Q: Which sequences are we working with?

A: The target, a Streptomyces NUDIX hydrolase, is: MSDVVRRSARAILLDGEELVLIKRTKPGREPYWVTVGGGVEADDDTIEAALHREVFEELGGTVDRAELVYLITDQLNGGIGVQYIFAPRLVAMDLTARTGTEFSKPERGAPTRSSGSRSLAMPSVN

The starting design, a 71-residue minibinder, is: PEIALSQAEGAGYEATVIARDGDTETFRVRFLSGDEVPDLTTVDPDPDAPDPPHSAEDLERILEIALELLQ

Folding the sequences together gives this model.
């Protein structure tokens, strides 16, 4: 199995003048930065569809105008991984749509659900 | 309150955390230079991650593209 064993869709995601990135910190390890995104799943119709899903899952974000701008090829233990790096336009972001926001400690500041509007799903009923 | 800076001194960026979930934090990262990419290099592999951390070369290219888009 020396094939492509994993495809991922990731975003260079700009929120105004700021780049949205994810920082991973495991205990005992140095932190590292990654772009928003993740693996393409069998139910994704296209790699771009996976991009939309991952942005929504990680940020409650909605994007359009995704353009592929870079490609990363990785040697993985079971074969080759390909990461498709898009530059979409961020239309909206609702962090309250993320799973993990409810576990926050009491001293966590205000949730980033500033506008309270969560009708982001209306246009994408399809 | 959100923490605005993570490793901005001498690295060319300011970062504001906007979400936390386990070992993962989501940041908005502001570039401090209009001409130079910030230094966000990572050196510590994560053997449990499905994708490898971005190499220094790949991350630099991603940041260059981001800077171009901000123009």
């Amino acid at each position: 199995m020396s094939d492509v064993v994993r495809r991922s869709a990731r975003a260079i995601l700009l929120d105004g003048e700021e780049l949205v990135l994810i920082k991973r910190t495991k205990p005992g390890r140095e932190p590292y930065w990654v772009t928003v995104g993740g693996g393409v799943e069998a139910d994704d119709d296209t790699i771009e569809a996976a991009l939309h899903r991952e942005v929504f899952e990680e940020l409650g974000g909605t994007v359009d105008r995704a353009e592929l701008v870079y490609l990363i090829t990785d040697q993985l233990n079971g074969g080759i991984g390909v990461q498709y790096i898009f530059a979409p336009r961020l239309v909206a972001m609702d962090l309250t749509a993320r799973t993990g926001t409810e576990f926050s400690k009491p001293e966590r500041g205000a949730p980033t659900r500033s506008s309270g509007s969560r009708s982001l799903a209306m246009p994408s009923v399809n | 309150p959100e923490i605005a800076l993570s490793q901005a001194e001498g690295a060319g960026y300011e970062a504001t955390v906007i979400a936390r979930d386990g070992d993962t934090e989501t940041f908005r990262v502001r570039f401090l230079s209009g001409d130079e990419v910030p230094d966000l290099t990572t050196v510590d592999p994560d053997p449990d991650a499905p994708d490898p951390p971005h190499s220094a070369e790949d991350l630099e290219r991603i940041l260059e593209i981001a800077l171009e888009l901000l123009q």

Q: Where does the binder sit?

A: Its second strand pairs with the target's strand around Leu19 to Lys23. A long binder loop runs past the target's Trp33, Tyr32 and Arg6, and a helix lies against target Ile12, Leu14 and Tyr70. All structures and effects on binding here are computed predictions, not measurements.

Q: The first round mutates binder aspartate 21 to glutamate. Asp21, in the first strand, forms a salt bridge with the target's Arg98. What happens?

A: The mutation is predicted to be neutral and is not kept. Glu21 retains the bridge and reaches target Thr101, so either acid seems to serve.

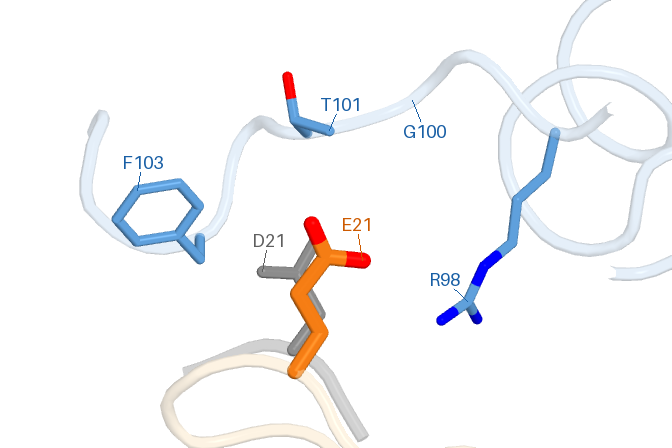
Aspartate 21 to glutamate near Arg98 and Thr101, with the old side chain gray, the new one orange and target residues blue. Only one of the repeated predictions is pictured each time, with dashes for its possible hydrogen bonds; the description keeps to bonds found in a majority of the models.

Q: Binder Phe31, in the second strand, rests against target Leu19. What about phenylalanine 31 to tyrosine?

A: Predicted binding is far weaker. Tyr31 has no stable target contact, the binder shifts, and its Ala66 also leaves Leu19. The added hydroxyl probably suits this nonpolar spot poorly.

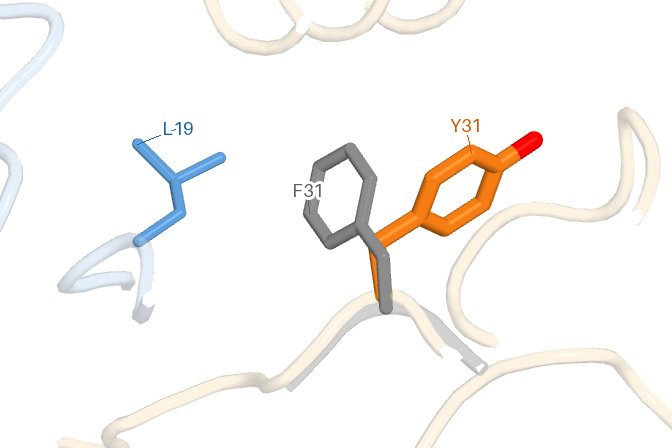
Phenylalanine 31 to tyrosine, with target Leu19.

Q: And leucine 40 to aspartate? This binder loop residue leans on the target's Trp33.

A: That is predicted to destabilize the complex greatly. Asp40 loses the tryptophan and the binder moves, likely because a short, charged side chain cannot cover an aromatic ring as leucine does.

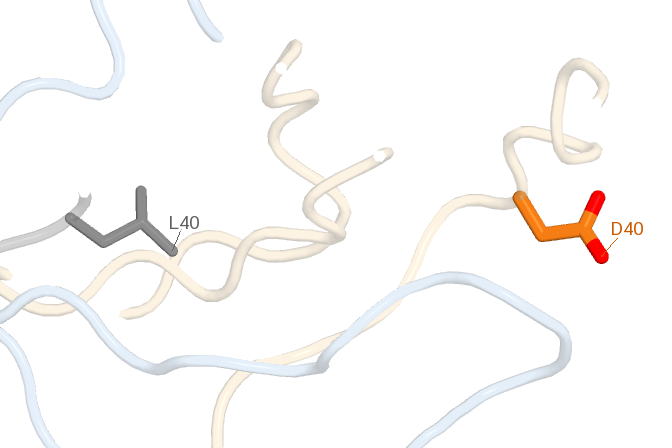
Leucine 40 to aspartate, with the old binder laid onto the new pose.

Q: Binder Phe27 pairs its backbone with target Leu21 and touches Lys23 and Trp33. How does phenylalanine 27 to aspartate fare?

A: It is predicted to be strongly deleterious. Asp27 holds no lasting contact, and the binder sits differently altogether. The lost ring presumably helped anchor the paired strands.

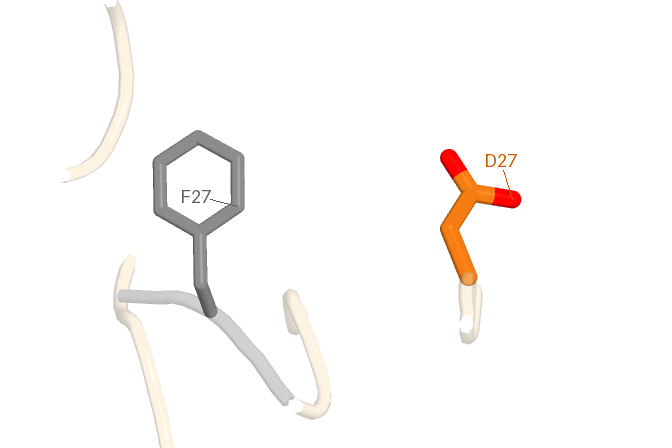
Phenylalanine 27 to aspartate, with the old binder overlaid on the new pose.

Q: What of proline 50 to glutamate, where the binder's loop lies against target Arg6?

A: Predicted binding is stronger, making this the best design so far. Residue 50 now hydrogen bonds to Arg6 through its backbone. The pose shifts: binder Val43, Asp48 and Asp51 gain contacts with target Tyr32, Asn77 and Arg24, respectively, though the loop gives up links to Lys26 and Arg29. Removing the rigid proline may let the loop settle better.

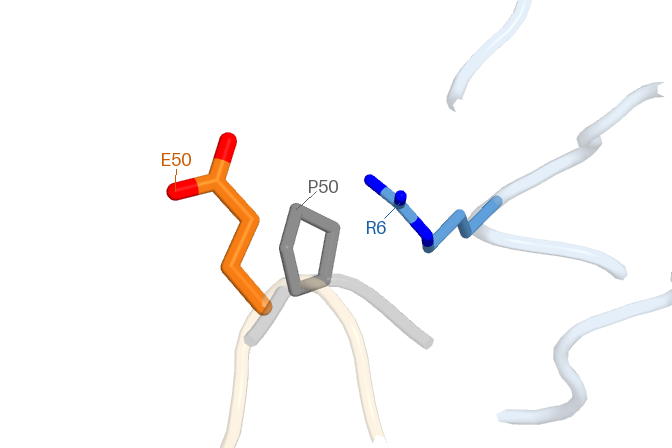
Proline 50 to glutamate, beside target Arg6.

Q: With Glu50 carried forward, what does valine 17 to alanine do? Val17, in the binder's first strand, has no consistent target contact.

A: Predicted binding is about the same, so valine stays. Ala17 makes no stable contact either, which probably explains the indifference.

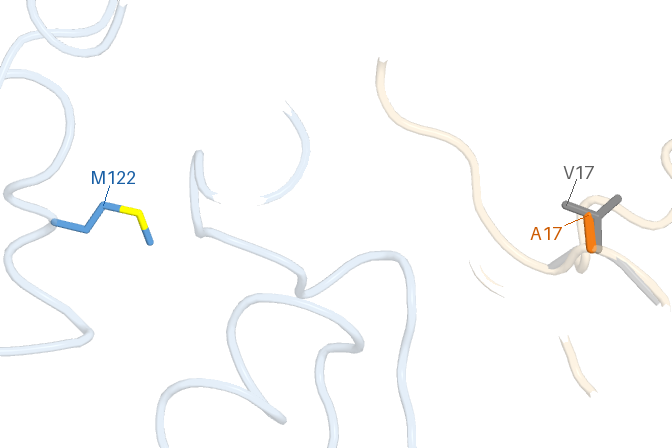
Valine 17 to alanine, with target Met122.

Q: Binder loop residue Thr41 grazes the target's Pro31, Tyr32 and Trp33. What about threonine 41 to proline?

A: This is predicted to be neutral and is set aside. Pro41 only brushes Trp33, apparently trading one light contact for another.

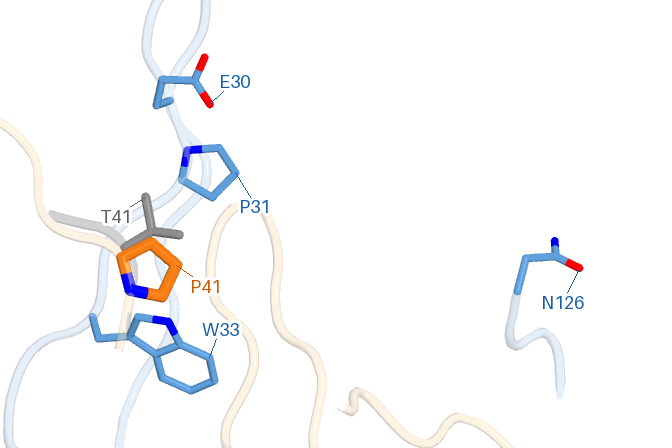
Threonine 41 to proline, near target Glu30, Pro31 and Trp33.

Q: Binder Glu50 has that backbone hydrogen bond to target Arg6. What follows from glutamate 50 to leucine?

A: Predicted binding hardly changes, and glutamate remains. Leu50 makes the same bond, suggesting that the earlier gain did not depend on negative charge.

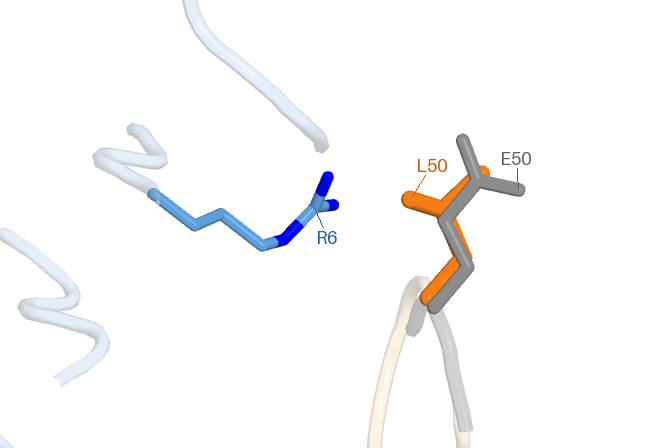
Glutamate 50 to leucine, beside target Arg6.

Q: In the binder's helix, Leu70 meets target Leu14 and Glu17. How about leucine 70 to methionine?

A: The predicted effect is neutral, so Leu70 stays. Met70 still covers Leu14 and touches Glu18 instead of Glu17. Either nonpolar chain seems adequate at this end of the helix.

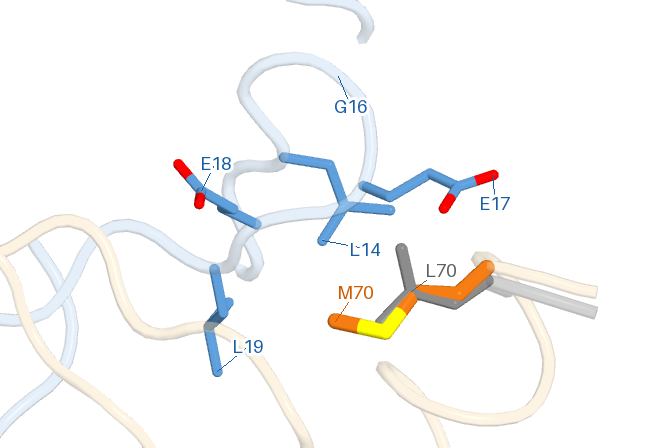
Leucine 70 to methionine, near target Leu14, Glu17 and Glu18.

Q: What does leucine 40 to glutamine do to the binder position facing target Trp33?

A: It is predicted to destabilize the complex and is dropped. Gln40 touches Tyr32 and Trp33 and hydrogen bonds to the latter's backbone, but the pose shifts and binder Val29 loses Trp33. The polar contact apparently cannot replace leucine's fit.

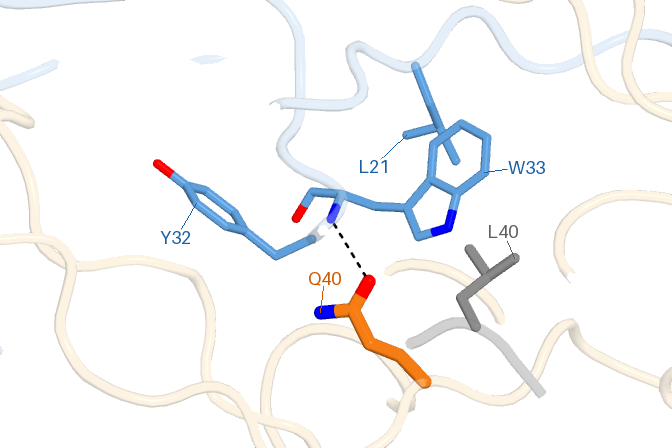
Leucine 40 to glutamine, with target Leu21, Tyr32 and Trp33.

Q: And phenylalanine 27 to tyrosine, at the binder ring lying against target Lys23 and Trp33?

A: That is predicted to be neutral, and phenylalanine is retained. Tyr27 preserves both contacts and the backbone pairing with Leu21. Taken with the aspartate result, this suggests that the ring matters and a hydroxyl is tolerated.

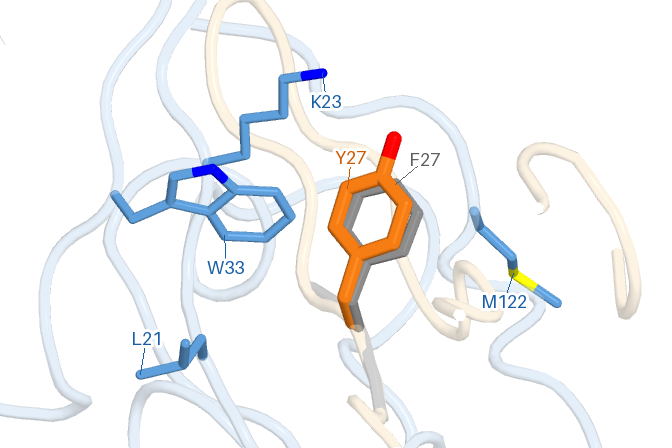
Phenylalanine 27 to tyrosine, with target Leu21, Lys23 and Trp33.

Q: How does leucine 40 to phenylalanine fare, again in place of the binder leucine on target Trp33?

A: Predicted binding is weaker, so leucine stays. Phe40 touches Trp33 and Leu21, but binder Val29 loses Trp33 and binder Ile18 loses target Met93. With aspartate, glutamine and phenylalanine all falling short, this spot probably needs leucine's size and shape as well as its nonpolar character.

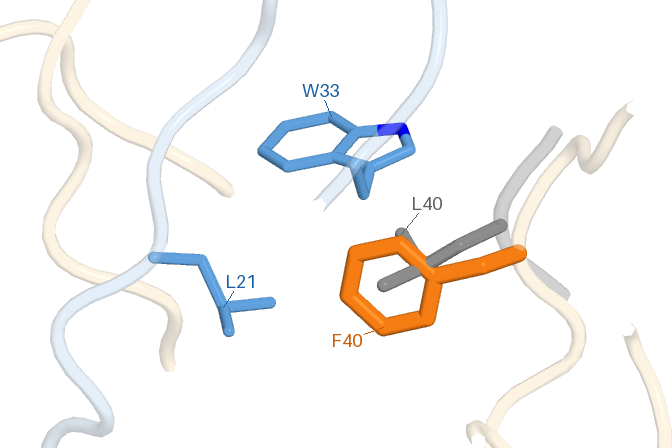
Leucine 40 to phenylalanine, with target Leu21 and Trp33.

Q: Binder Val29 pairs its backbone with target Leu19 and nestles against Leu21 and Trp33. What about valine 29 to serine?

A: The mutation is predicted to be severely deleterious. Ser29 keeps no stable contact, and the binder adopts another pose. Valine's branched, nonpolar side chain likely both favors the strand and fills a space that serine cannot.

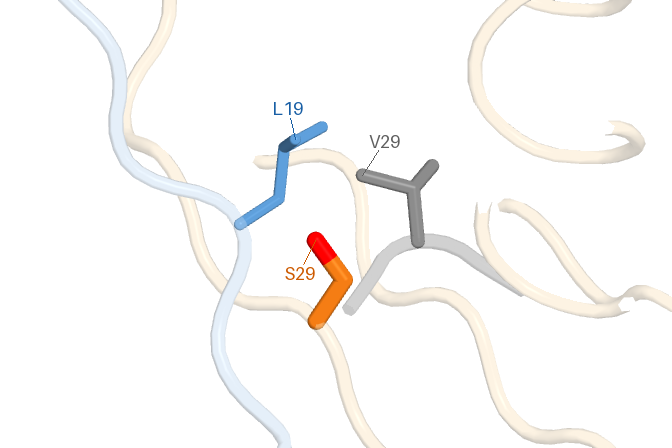
Valine 29 to serine near target Leu19, with the old binder laid onto the new pose.

Q: What comes of glutamate 50 to tyrosine, where the binder's backbone bonds to target Arg6?

A: Predicted binding is essentially unchanged, and Glu50 stays. Tyr50 keeps the bond and also rests against Arg6. Such different side chains performing alike points to the backbone as what counts here.

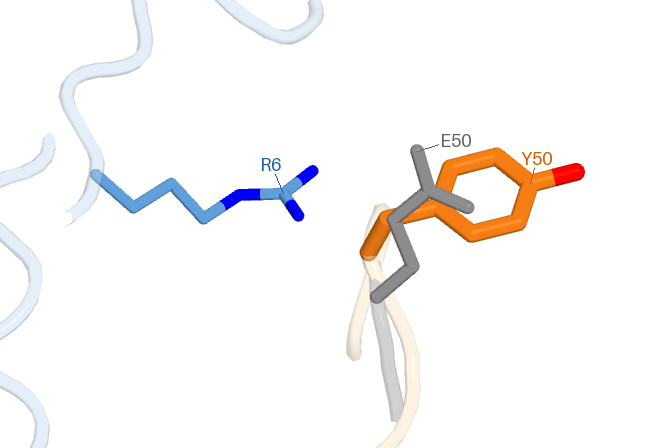
Glutamate 50 to tyrosine, beside target Arg6.

Q: Binder Ala49, in the loop, has no regular contact with the target. And alanine 49 to aspartate?

A: It is predicted to stabilize the complex, and joins Glu50 in the best design so far. Asp49 forms a salt bridge with target Arg29, while binder Pro47 gains backbone pairing with target Asn77. The acid probably tethers the loop to an available positive charge.

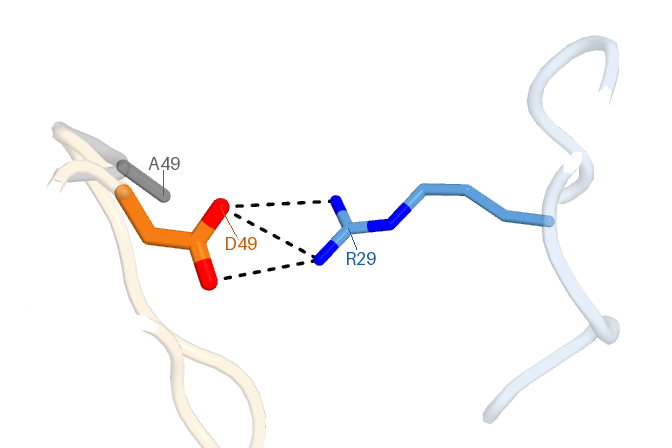
Alanine 49 to aspartate, with target Arg29.

Q: Binder Leu69, in the helix, touches target Leu14. What does leucine 69 to glutamine do?

A: It is predicted to be neutral and is not adopted. Gln69 only skims Leu14 and Ala87, so the original contact seems to contribute little.

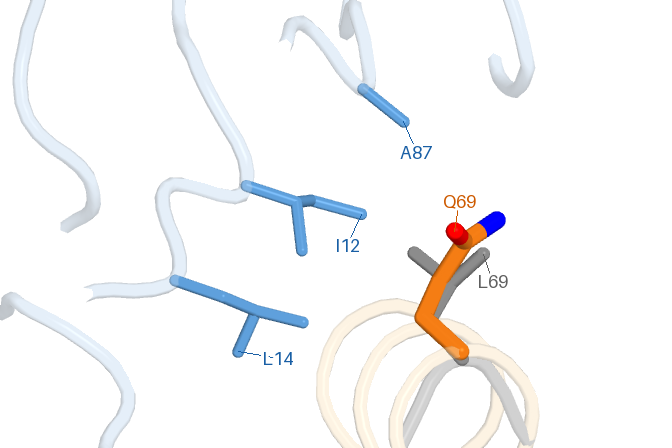
Leucine 69 to glutamine, with target Ile12, Leu14 and Ala87.

Q: Binder Pro47 lies against target Leu76 and pairs with Asn77's backbone. What about proline 47 to aspartate?

A: Predicted binding stays about level, and proline is kept. Asp47 has only a glancing contact with Asn77, but binder Asp44 and Asp46 gain links to target Arg29, which may offset the loss.

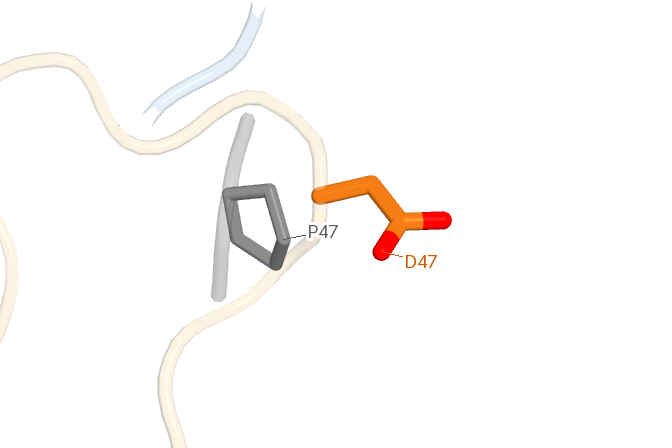
Proline 47 to aspartate, with the old binder overlaid on the new pose.

Q: Which design is best overall?

A: The one combining proline 50 to glutamate with alanine 49 to aspartate. Its predicted binding is far stronger than the starting design's, and its interface is modelled with confidence.

Its sequence is: PEIALSQAEGAGYEATVIARDGDTETFRVRFLSGDEVPDLTTVDPDPDDEDPPHSAEDLERILEIALELLQ

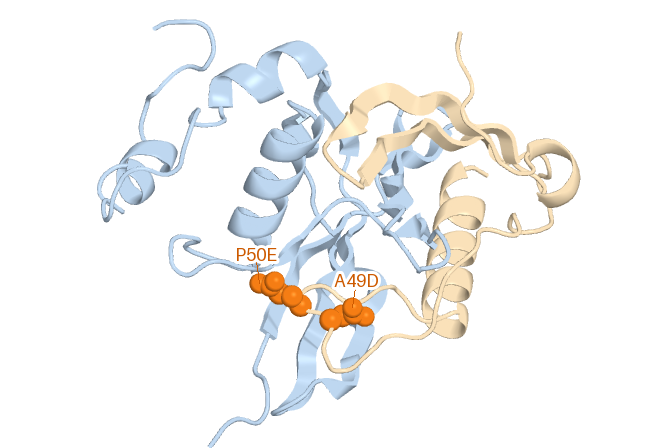
The whole final complex, with the target pale blue, the binder pale orange and side chains that differ from the start as orange spheres.

Q: What does this target want from a binder?

A: The predictions favor a paired strand backed by well-fitting nonpolar side chains around the target's Leu19, Leu21 and Trp33. On the binder, that means an aromatic ring at 27, valine at 29, phenylalanine at 31 and leucine at 40. In the loop, they favor an acid at 49 facing target Arg29, and a residue other than proline at 50 whose backbone can bond to Arg6. Binder Asp51 bridges target arginines, and His54, Ile62 and Ile65 also line the modelled interface, though none of these is tested by mutation.

Binder positions 17, 21, 41, 47, 69 and 70 tolerate the substitutions tried. The changes to avoid, by these predictions, are small polar or charged residues at 27 and 29, a hydroxyl on the ring at 31, and polar or bulkier replacements for Leu40.